Supplementary note: mutational analysis of a two-helix minibinder against the bacterial protein TsaE

A single phenylalanine on a helix of the target is the most distinctive residue of this site, because side chains from both helices of the binder converge on it. The target is the bacterial tRNA threonylcarbamoyladenosine biosynthesis protein TsaE, and the sequence used may be one domain of it. The binder has 66 residues. Structures and binding labels are computed, not measured: each label reflects how favorable a model predicts the interface to be.

Target sequence: MGQPGSLSWQLANERQTEAAGALLADRLAPFTEPLLLGLTGPLGAGKTTLARGLLKALGVSGRIKSPTYTLIEPYETTSGPVHHLDLYRLDHPGELEFLGLQDFLDEPGLVLVEWPEKAPVLMKRLDYEIVLAFSGERRTLRIDGSGKAASRMLASLPASFSA
Starting binder sequence: QRRPDDRADRRYRFWMRLLERLEAYERKLRALRRDGDPEAEELYEILEEMIRHVEEKIAEVEREFQ

Computed backbone of the complex, before any changes:
């Protein structure tokens, strides 16, 4: 029985959260197969900051913000296409039909989803789940993944974060 | 030879495909609203807002072709 892969980091501030995102981008790229990465945690725990660090490391320039009204924002990177979803405002599952989500989930590239728990269908399909939580004035970042590719990626990460 | 605006063209096609999908849903929801479905009313408002913002994204990409 293979155990699920897991890794946990302490993050002192916003800069470390961005740096953690950048490190994850480095280890996950290039996106030659479909990859679904979920970001969970309470409001203010750093999901968008992590997403911004990841996207910046993939070469996205300019203002990076969560897609409030379209629920989705596409990016073309040298490592492959990336789609950034923010489901915070999702109140009706029917809204996902508007996106044609299946088209993006089955194509090579990264789908990066904030608040994936708003859509149970996505939770079942996550290749990785990144859980951000408060720990006093700091944050914890836990990464869960399953399968051989996830185990190899997690093994390539430092056991503790020091950026 | 590599085309210099391939990325903008792909973004344009992405937004255009999304708009087409939203417009198809708009037609479906209009029929359900006529039948008095209260969930259709809420979704219609969300859909109209999404369409406005997708149209804005399309215009942004079109300006990049200038």
């Amino acid at each position: 029985m293979g155990q699920p892969g897991s890794l946990s980091w302490q993050l002192a501030n916003e800069r470390q959260t961005e740096a953690a995102g950048a490190l994850l981008a480095d280890r996950l790229a290039p996106f030659t197969e479909p990859l679904l990465l979920g970001l969970t945690g309470p409001l203010g725990a750093g999901k968008t900051t992590l997403a911004r660090g990841l996207l910046k490391a993939l070469g996205v320039s300019g203002r990076i913000k969560s897609p409030t009204y379209t629920l989705i924002e596409p990016y073309e990177t040298t490592s492959g296409p990336v789609h950034h979803l923010d489901l915070y405002r999702l109140d009706h599952p029917g809204e996902l039909e508007f996106l044609g989500l299946q088209d993006f989930l089955d194509e090579p590239g990264l789908v990066l989803v904030e608040w994936p728990e708003k859509a149970p269908v996505l939770m079942k399909r996550l290749d990785y789940e990144i859980v951000l939580a408060f720990s006093g004035e700091r944050r914890t970042l836990r990464i869960d993944g399953s399968g051989k590719a996830a185990s190899r990626m997690l093994a390539s990460l430092p056991a503790s974060f020091s950026a | 030879q590599r085309r210099p605006d391939d990325r903008a063209d792909r973004r344009y096609r992405f937004w255009m495909r999304l708009l087409e999908r939203l417009e198809a849903y708009e037609r479906k929801l209009r029929a359900l609203r006529r039948d008095g479905d209260p969930e259709a009313e809420e979704l219609y408002e969300i859909l109209e807002e999404m369409i406005r913002h997708v149209e804005e994204k399309i215009a942004e990409v079109e300006r990049e072709f200038q």

The phenylalanine is target F98. In the starting design, binder R21, L22 and Y25 on helix 1 and L47 and M50 on helix 2 all contact it. Farther along helix 1, binder F14 and W15 cover target I72, P74 and neighboring residues. Acidic target residues, among them E73, E76, D91, E95 and D103, surround these nonpolar patches. Each mutant below is compared with the best design so far.

1. Mutant R7->K + M50->W changes one residue on each helix. By the model's reckoning, it is about as good a binder as the best design so far, which is retained. Binder R7 packs on target E76, and K7 hardly reaches it. Binder M50 contacts target F98, while W50 spreads over L71, E95, F98 and L99 and hydrogen-bonds to E95. Binder W15 loses E73 and E49 loses Y69, so the larger surface of tryptophan may be offset by losses elsewhere.

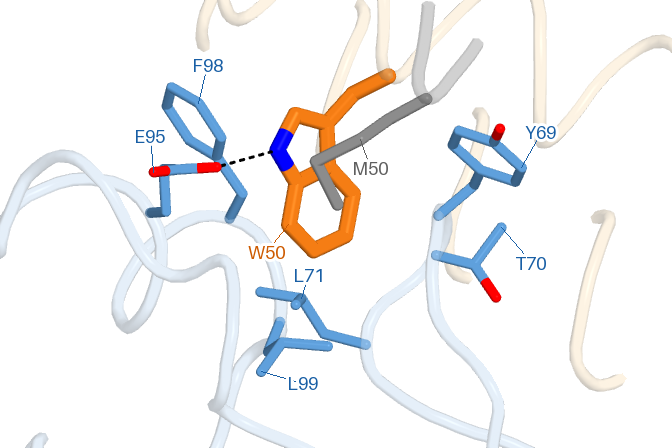
Close-up of M50->W, with the old side chain in gray, the new one in orange and target residues in blue, including E95, F98 and L99. In every panel, a dashed line is a polar contact in that particular model; the text goes by what most predictions agree on, which may be fewer bonds.

2. Mutant H53->F replaces a helix 2 residue that packs on target Y69. Of this mutant and the best design so far, neither is predicted to be the clearly better binder, and the mutation is not carried forward. F53 keeps Y69 and adds T70, and binder L43 gains F98. In exchange, binder F14 loses F104 and W15 loses E73. These mixed changes are consistent with a near-tie.

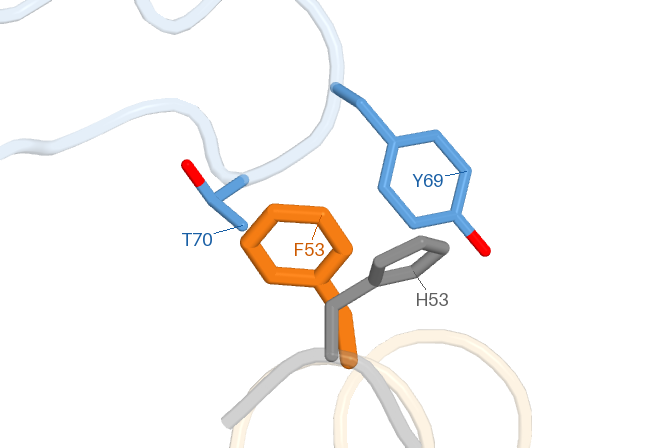
Close-up of H53->F beside target residues Y69 and T70.

3. Mutant R7->E reverses the charge at a helix 1 position next to target E76. The predicted effect on target engagement is an improvement over the best design so far, and E7 is carried forward. The contacts do not explain this. E7 still packs on E76, although two negative charges would not be expected to attract. Elsewhere, binder M50 gains L71 and E49 loses Y69.

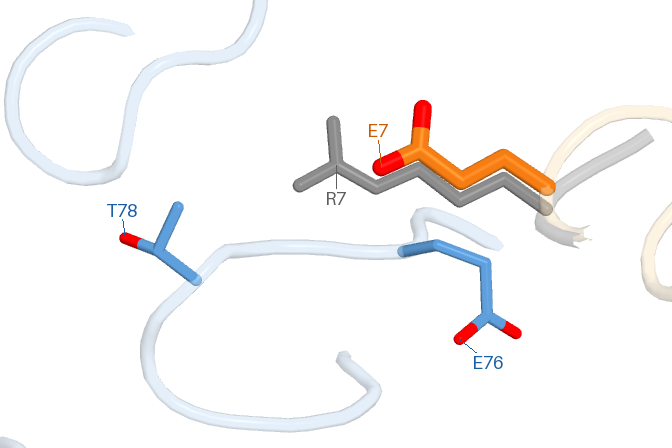
Close-up of R7->E beside target residues E76 and T78.

4. Mutant L47->E + M50->I alters two neighboring helix 2 positions that both contact target F98; M50 also touches L71. It is expected to weaken the complex severely, and the best design so far stands. The model does not place this mutant with confidence, so no new contacts can be read. A charged E47 is probably a poor partner for an aromatic ring, but the share due to M50->I is unknown.

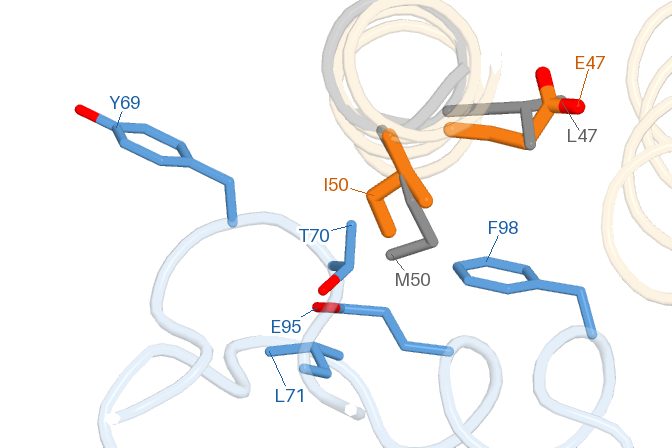
Close-up of L47->E and M50->I, with target residues including L71, E95 and F98.

5. Mutant L43->F + L47->S enlarges one helix 2 side chain and shrinks another. By the model's reckoning, it is a weaker binder than the best design so far, and it is set aside. F43 keeps the contact with target H92, but S47 has no lasting contact where L47 covered F98. Binder R21 also loses its hydrogen bond to the backbone of E97. Small, polar serine probably covers F98 less well, though the two mutations are not separated.

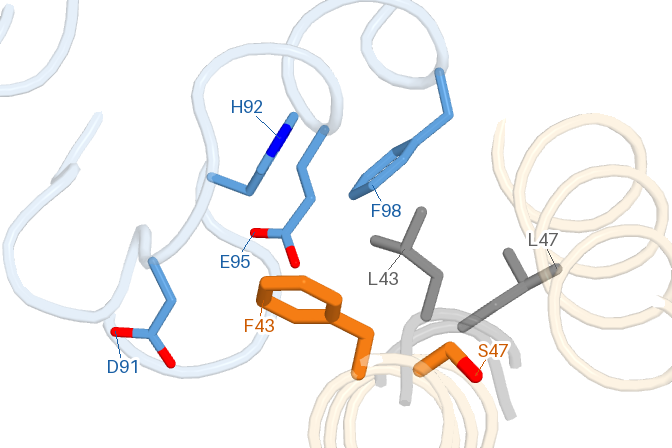
Close-up of L43->F and L47->S, with target residues D91, H92, E95 and F98.

6. Mutant R11->A + F14->H changes two helix 1 residues. Of this mutant and the best design so far, the better predicted binder is the latter, by a wide margin. Binder R11 makes only slight contact with target P74, whereas F14 packs on I72, P74 and H83. The mutant has no reliable modelled pose. Histidine is more polar than phenylalanine and may suit this largely nonpolar patch less well, but R11->A is changed at the same time.

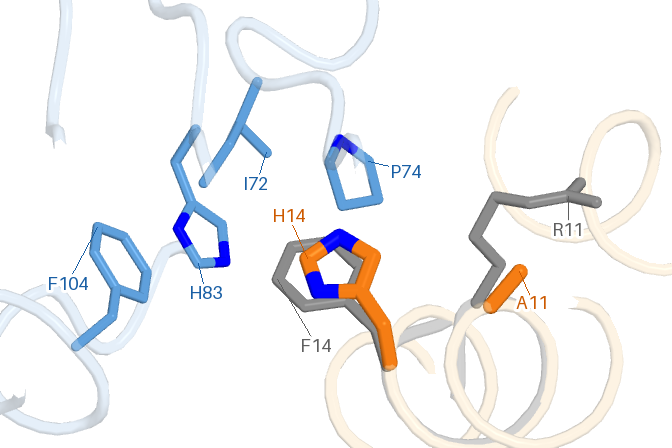
Close-up of R11->A and F14->H laid onto the earlier design's pose, with target residues I72, P74, H83 and F104.

7. Mutant W15->Y + L43->N + M50->I + V54->Q spans both helices. The predicted effect on target engagement is a large reduction relative to the best design so far, which is kept. Before mutation, binder W15 packs on target T70 and P74, L43 on H92, and M50 on L71 and F98; V54 only grazes T70. No trustworthy pose shows what replaces these contacts. Several nonpolar contacts are altered together, so the loss cannot be assigned to one mutation.

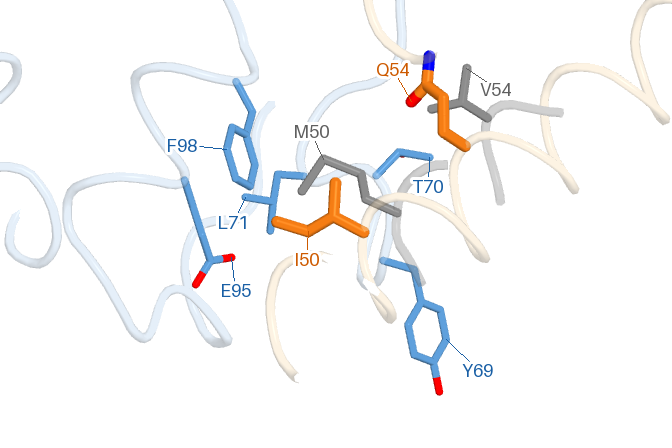
Close-up of M50->I and V54->Q laid onto the earlier design's pose, with target residues including T70, L71 and F98.

8. Mutant R21->V removes a positive charge from helix 1. It is expected to weaken the complex greatly, and R21 stays. The R21 side chain hydrogen-bonds to the backbone of target E97 and packs on G100. Valine cannot form that hydrogen bond, which probably contributes to the loss, although the mutant's pose is too uncertain to show its contacts.

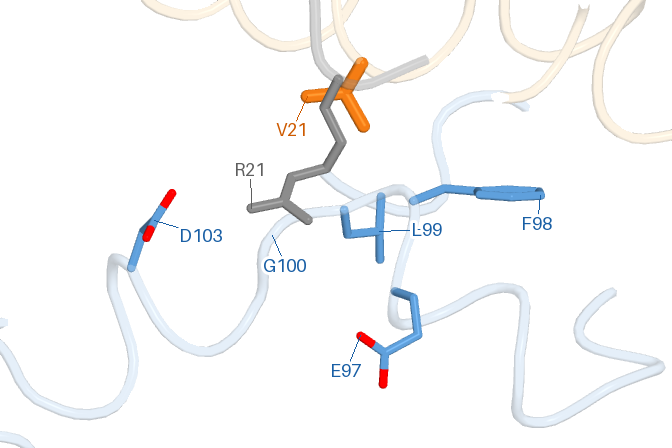
Close-up of R21->V, with target residues including E97, G100 and D103.

9. Mutant R21->K keeps the positive charge at the same position. By the model's reckoning, it is a weaker binder than the best design so far, so R21 is again retained. K21 forms a salt bridge with target D103 but gives up the hydrogen bond to the E97 backbone and the packing on G100. Charge alone therefore does not appear to replace what arginine does here.

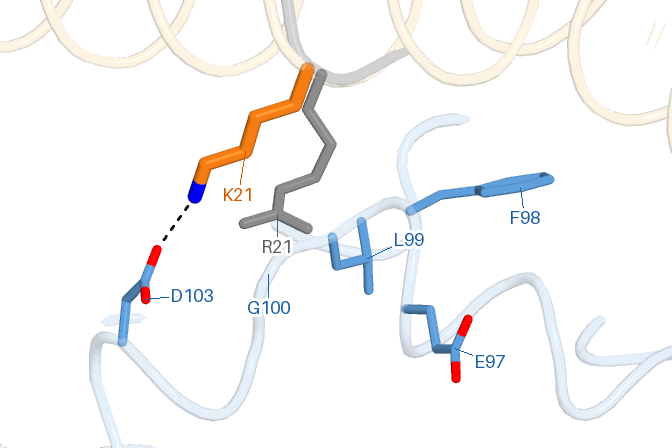
Close-up of R21->K, with target residues including E97, G100 and D103.

10. Mutant F14->M exchanges an aromatic side chain on helix 1 for a flexible, nonpolar one. Of this mutant and the best design so far, the better predicted binder is clearly the latter, and the gap is large. F14 packs on target I72, P74 and H83; M14 has no dependable pose. Since methionine is also nonpolar, the aromatic ring itself seems to matter.

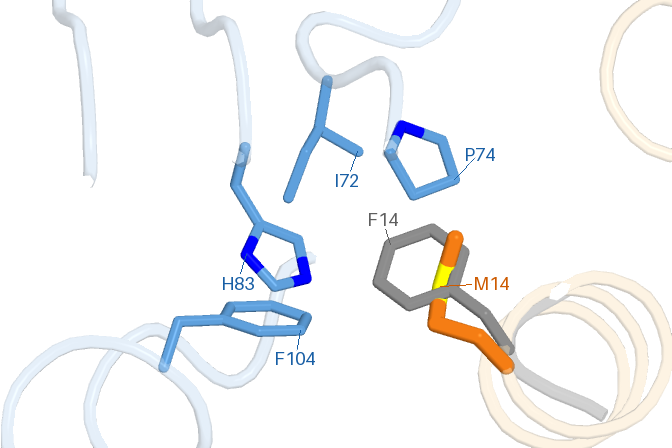
Close-up of F14->M, with target residues I72, P74, H83 and F104.

11. Mutant F14->Y + L22->E + L43->W + K57->R alters four contacting residues. The predicted effect on target engagement is a severe reduction relative to the best design so far, which remains in place. Binder L22 packs on target F98, and K57 forms a salt bridge with E73. The mutant's own contacts cannot be read with confidence. Placing a charge at position 22, against F98, is a plausible cause, but the other three mutations may contribute.

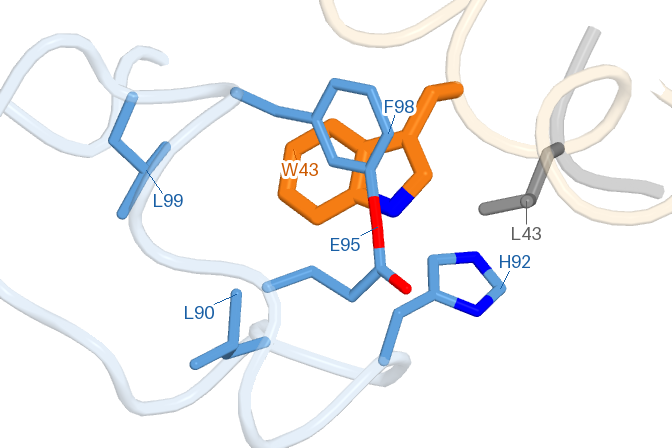
Close-up of L43->W, with target residues including H92, F98 and L99.

12. Mutant P4->L + R10->F changes two helix 1 residues. It is expected to strengthen the complex, and both mutations are carried forward. Position 4 has no steady target contact before or after. R10 packs on target E76 and forms a salt bridge with it; F10 gives up that bridge and packs on P74, Y75, E76 and P81. Broader nonpolar and aromatic contact may outweigh the lost charge pairing, though P4->L is not tested alone.

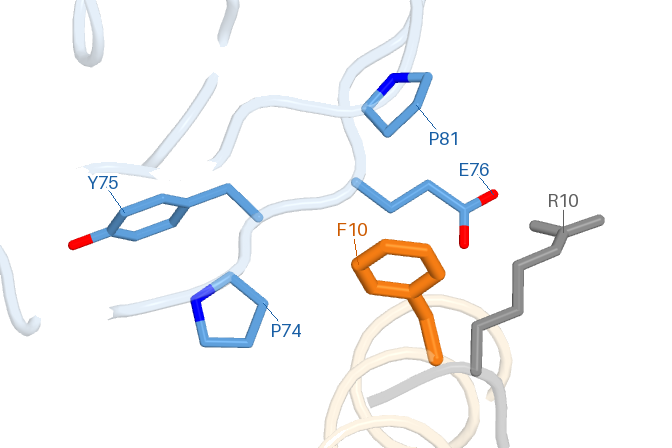
Close-up of R10->F, with target residues P74, Y75, E76 and P81.

13. Mutant W15->T + L18->W moves the tryptophan by three positions along helix 1. By the model's reckoning, it is a weaker binder than the best design so far, and neither mutation is kept. T15 loses the contacts with target T70 and P74. W18 gains T70, I72 and a hydrogen bond to the F98 backbone, but L99 is lost. Binder R21 exchanges its backbone hydrogen bonds for a salt bridge with D103. The new contacts apparently do not compensate for the old ones.

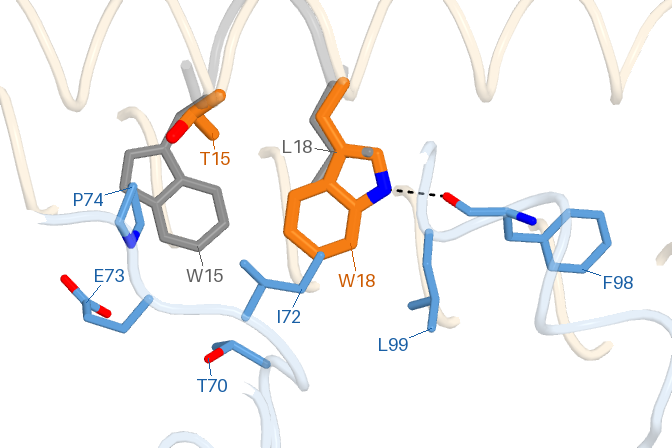
Close-up of W15->T and L18->W, with target residues including T70, I72, P74 and L99.

14. Mutant F14->H + L47->V changes one residue on each helix. Of this mutant and the best design so far, the better predicted binder is the latter, again by a large margin. H14 keeps target I72 and P74 but loses H83 and F104, while V47 still packs on F98. The reduced contact of the more polar H14 is a likely reason, although the pair is tested together.

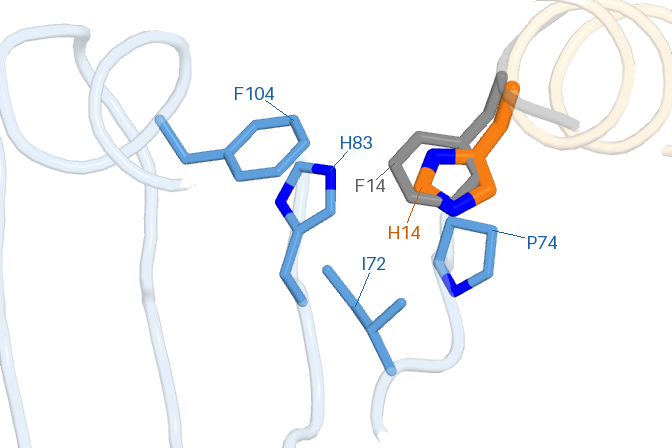
Close-up of F14->H, with target residues I72, P74, H83 and F104.

15. Mutant E49->R reverses a charge on helix 2. The predicted effect on target engagement is an improvement over the best design so far, and R49 is carried forward. E49 has no steady target contact, whereas R49 forms a salt bridge with target D91. Pairing opposite charges probably helps. Binder W15 also gains I72 and M50 gains E95, while F10 loses P81.

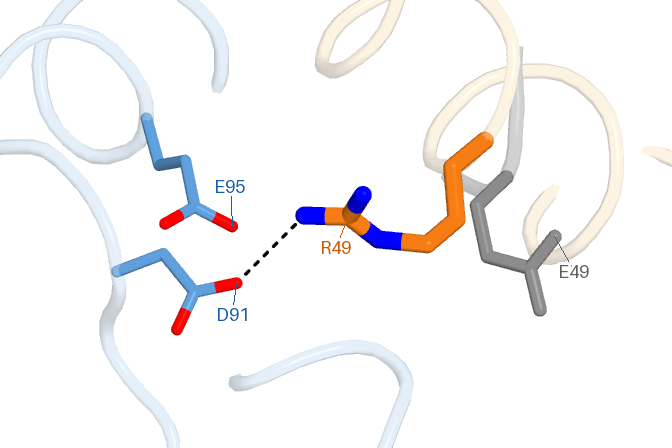
Close-up of E49->R beside target residues D91 and E95.

16. Mutant Q1->S + L29->F + E42->F + E56->V combines four mutations. It is expected to strengthen the complex, and all four are carried forward. F29 packs on target F98 and F42 on H92, where L29 and E42 make only slight contact. Positions 1 and 56 have no steady contact in either design. The added aromatic surface is a plausible reason, but no single mutation is isolated.

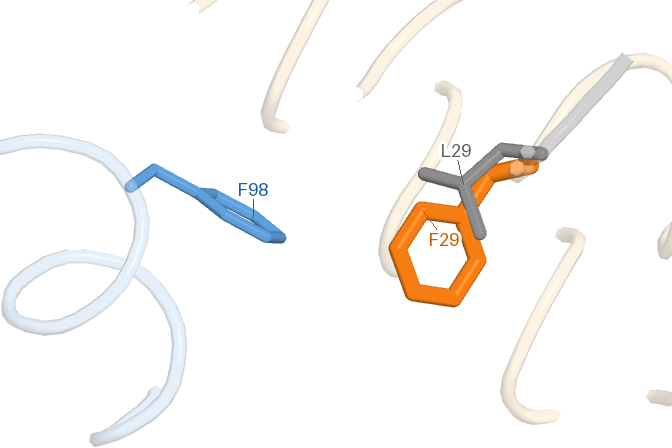
Close-up of L29->F beside target residue F98.

17. Mutant L47->V + H53->N changes two helix 2 residues. By the model's reckoning, it is about as good a binder as the best design so far, which is left unchanged. V47 still packs on target F98. N53 keeps Y69 and adds a side-chain hydrogen bond to its backbone, while binder E39 loses its hydrogen bond to H92. The gain and the loss may roughly cancel.

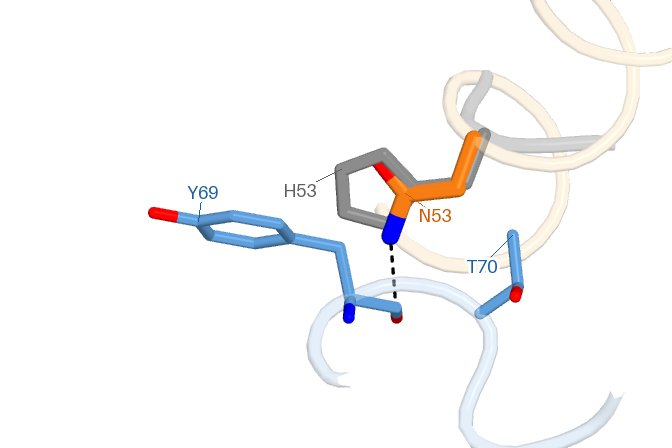
Close-up of H53->N beside target residues Y69 and T70.

The overall best design is therefore the one from mutant 16, which also carries R7->E, P4->L + R10->F and E49->R. It is predicted to be a far better binder than the starting design, with a confidently modelled interface.

Final binder sequence: SRRLDDEADFRYRFWMRLLERLEAYERKFRALRRDGDPEAEFLYEILERMIRHVEVKIAEVEREFQ

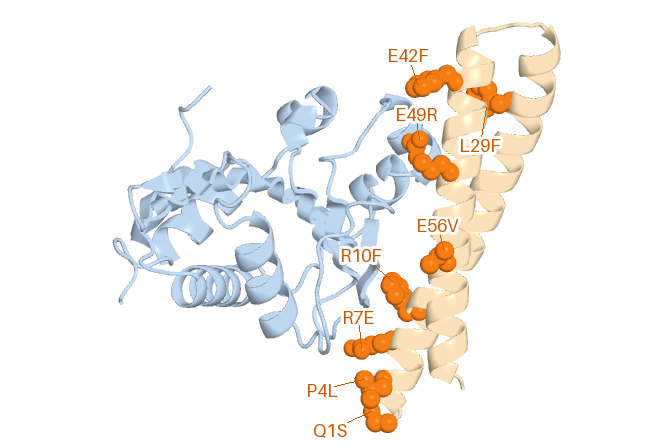
The whole final complex, with the target in pale blue, the binder in pale orange and the side chains that differ from the start as orange spheres.

What this target wants from a binder

The predictions favor a nonpolar, largely aromatic surface with a few well-placed charges. At position 14, phenylalanine is the safest choice for the patch around target I72, P74, H83 and F104: methionine alone is predicted to be much worse, and histidine appears only in two poor combinations. W15 also looks worth keeping, though its replacements were never tested alone.

Around target F98, the predictions favor nonpolar residues at 22 and 47. Valine at 47 appears tolerated, while serine or glutamate there, and glutamate at 22, occur only in weaker combinations. Phenylalanine at 10, 29 and 42 accompanies gains, but always with other mutations.

Arginine suits position 21, where it reaches the backbone near E97; both lysine and valine are predicted to be worse. Arginine at 49 matches the acidic D91 and, in the final model, E95. Position 53 is permissive. The benefit of glutamate at position 7 has no clear explanation, so it is not a general rule. The main things to avoid are losing the F14 ring, replacing R21, and placing polar or charged side chains against F98.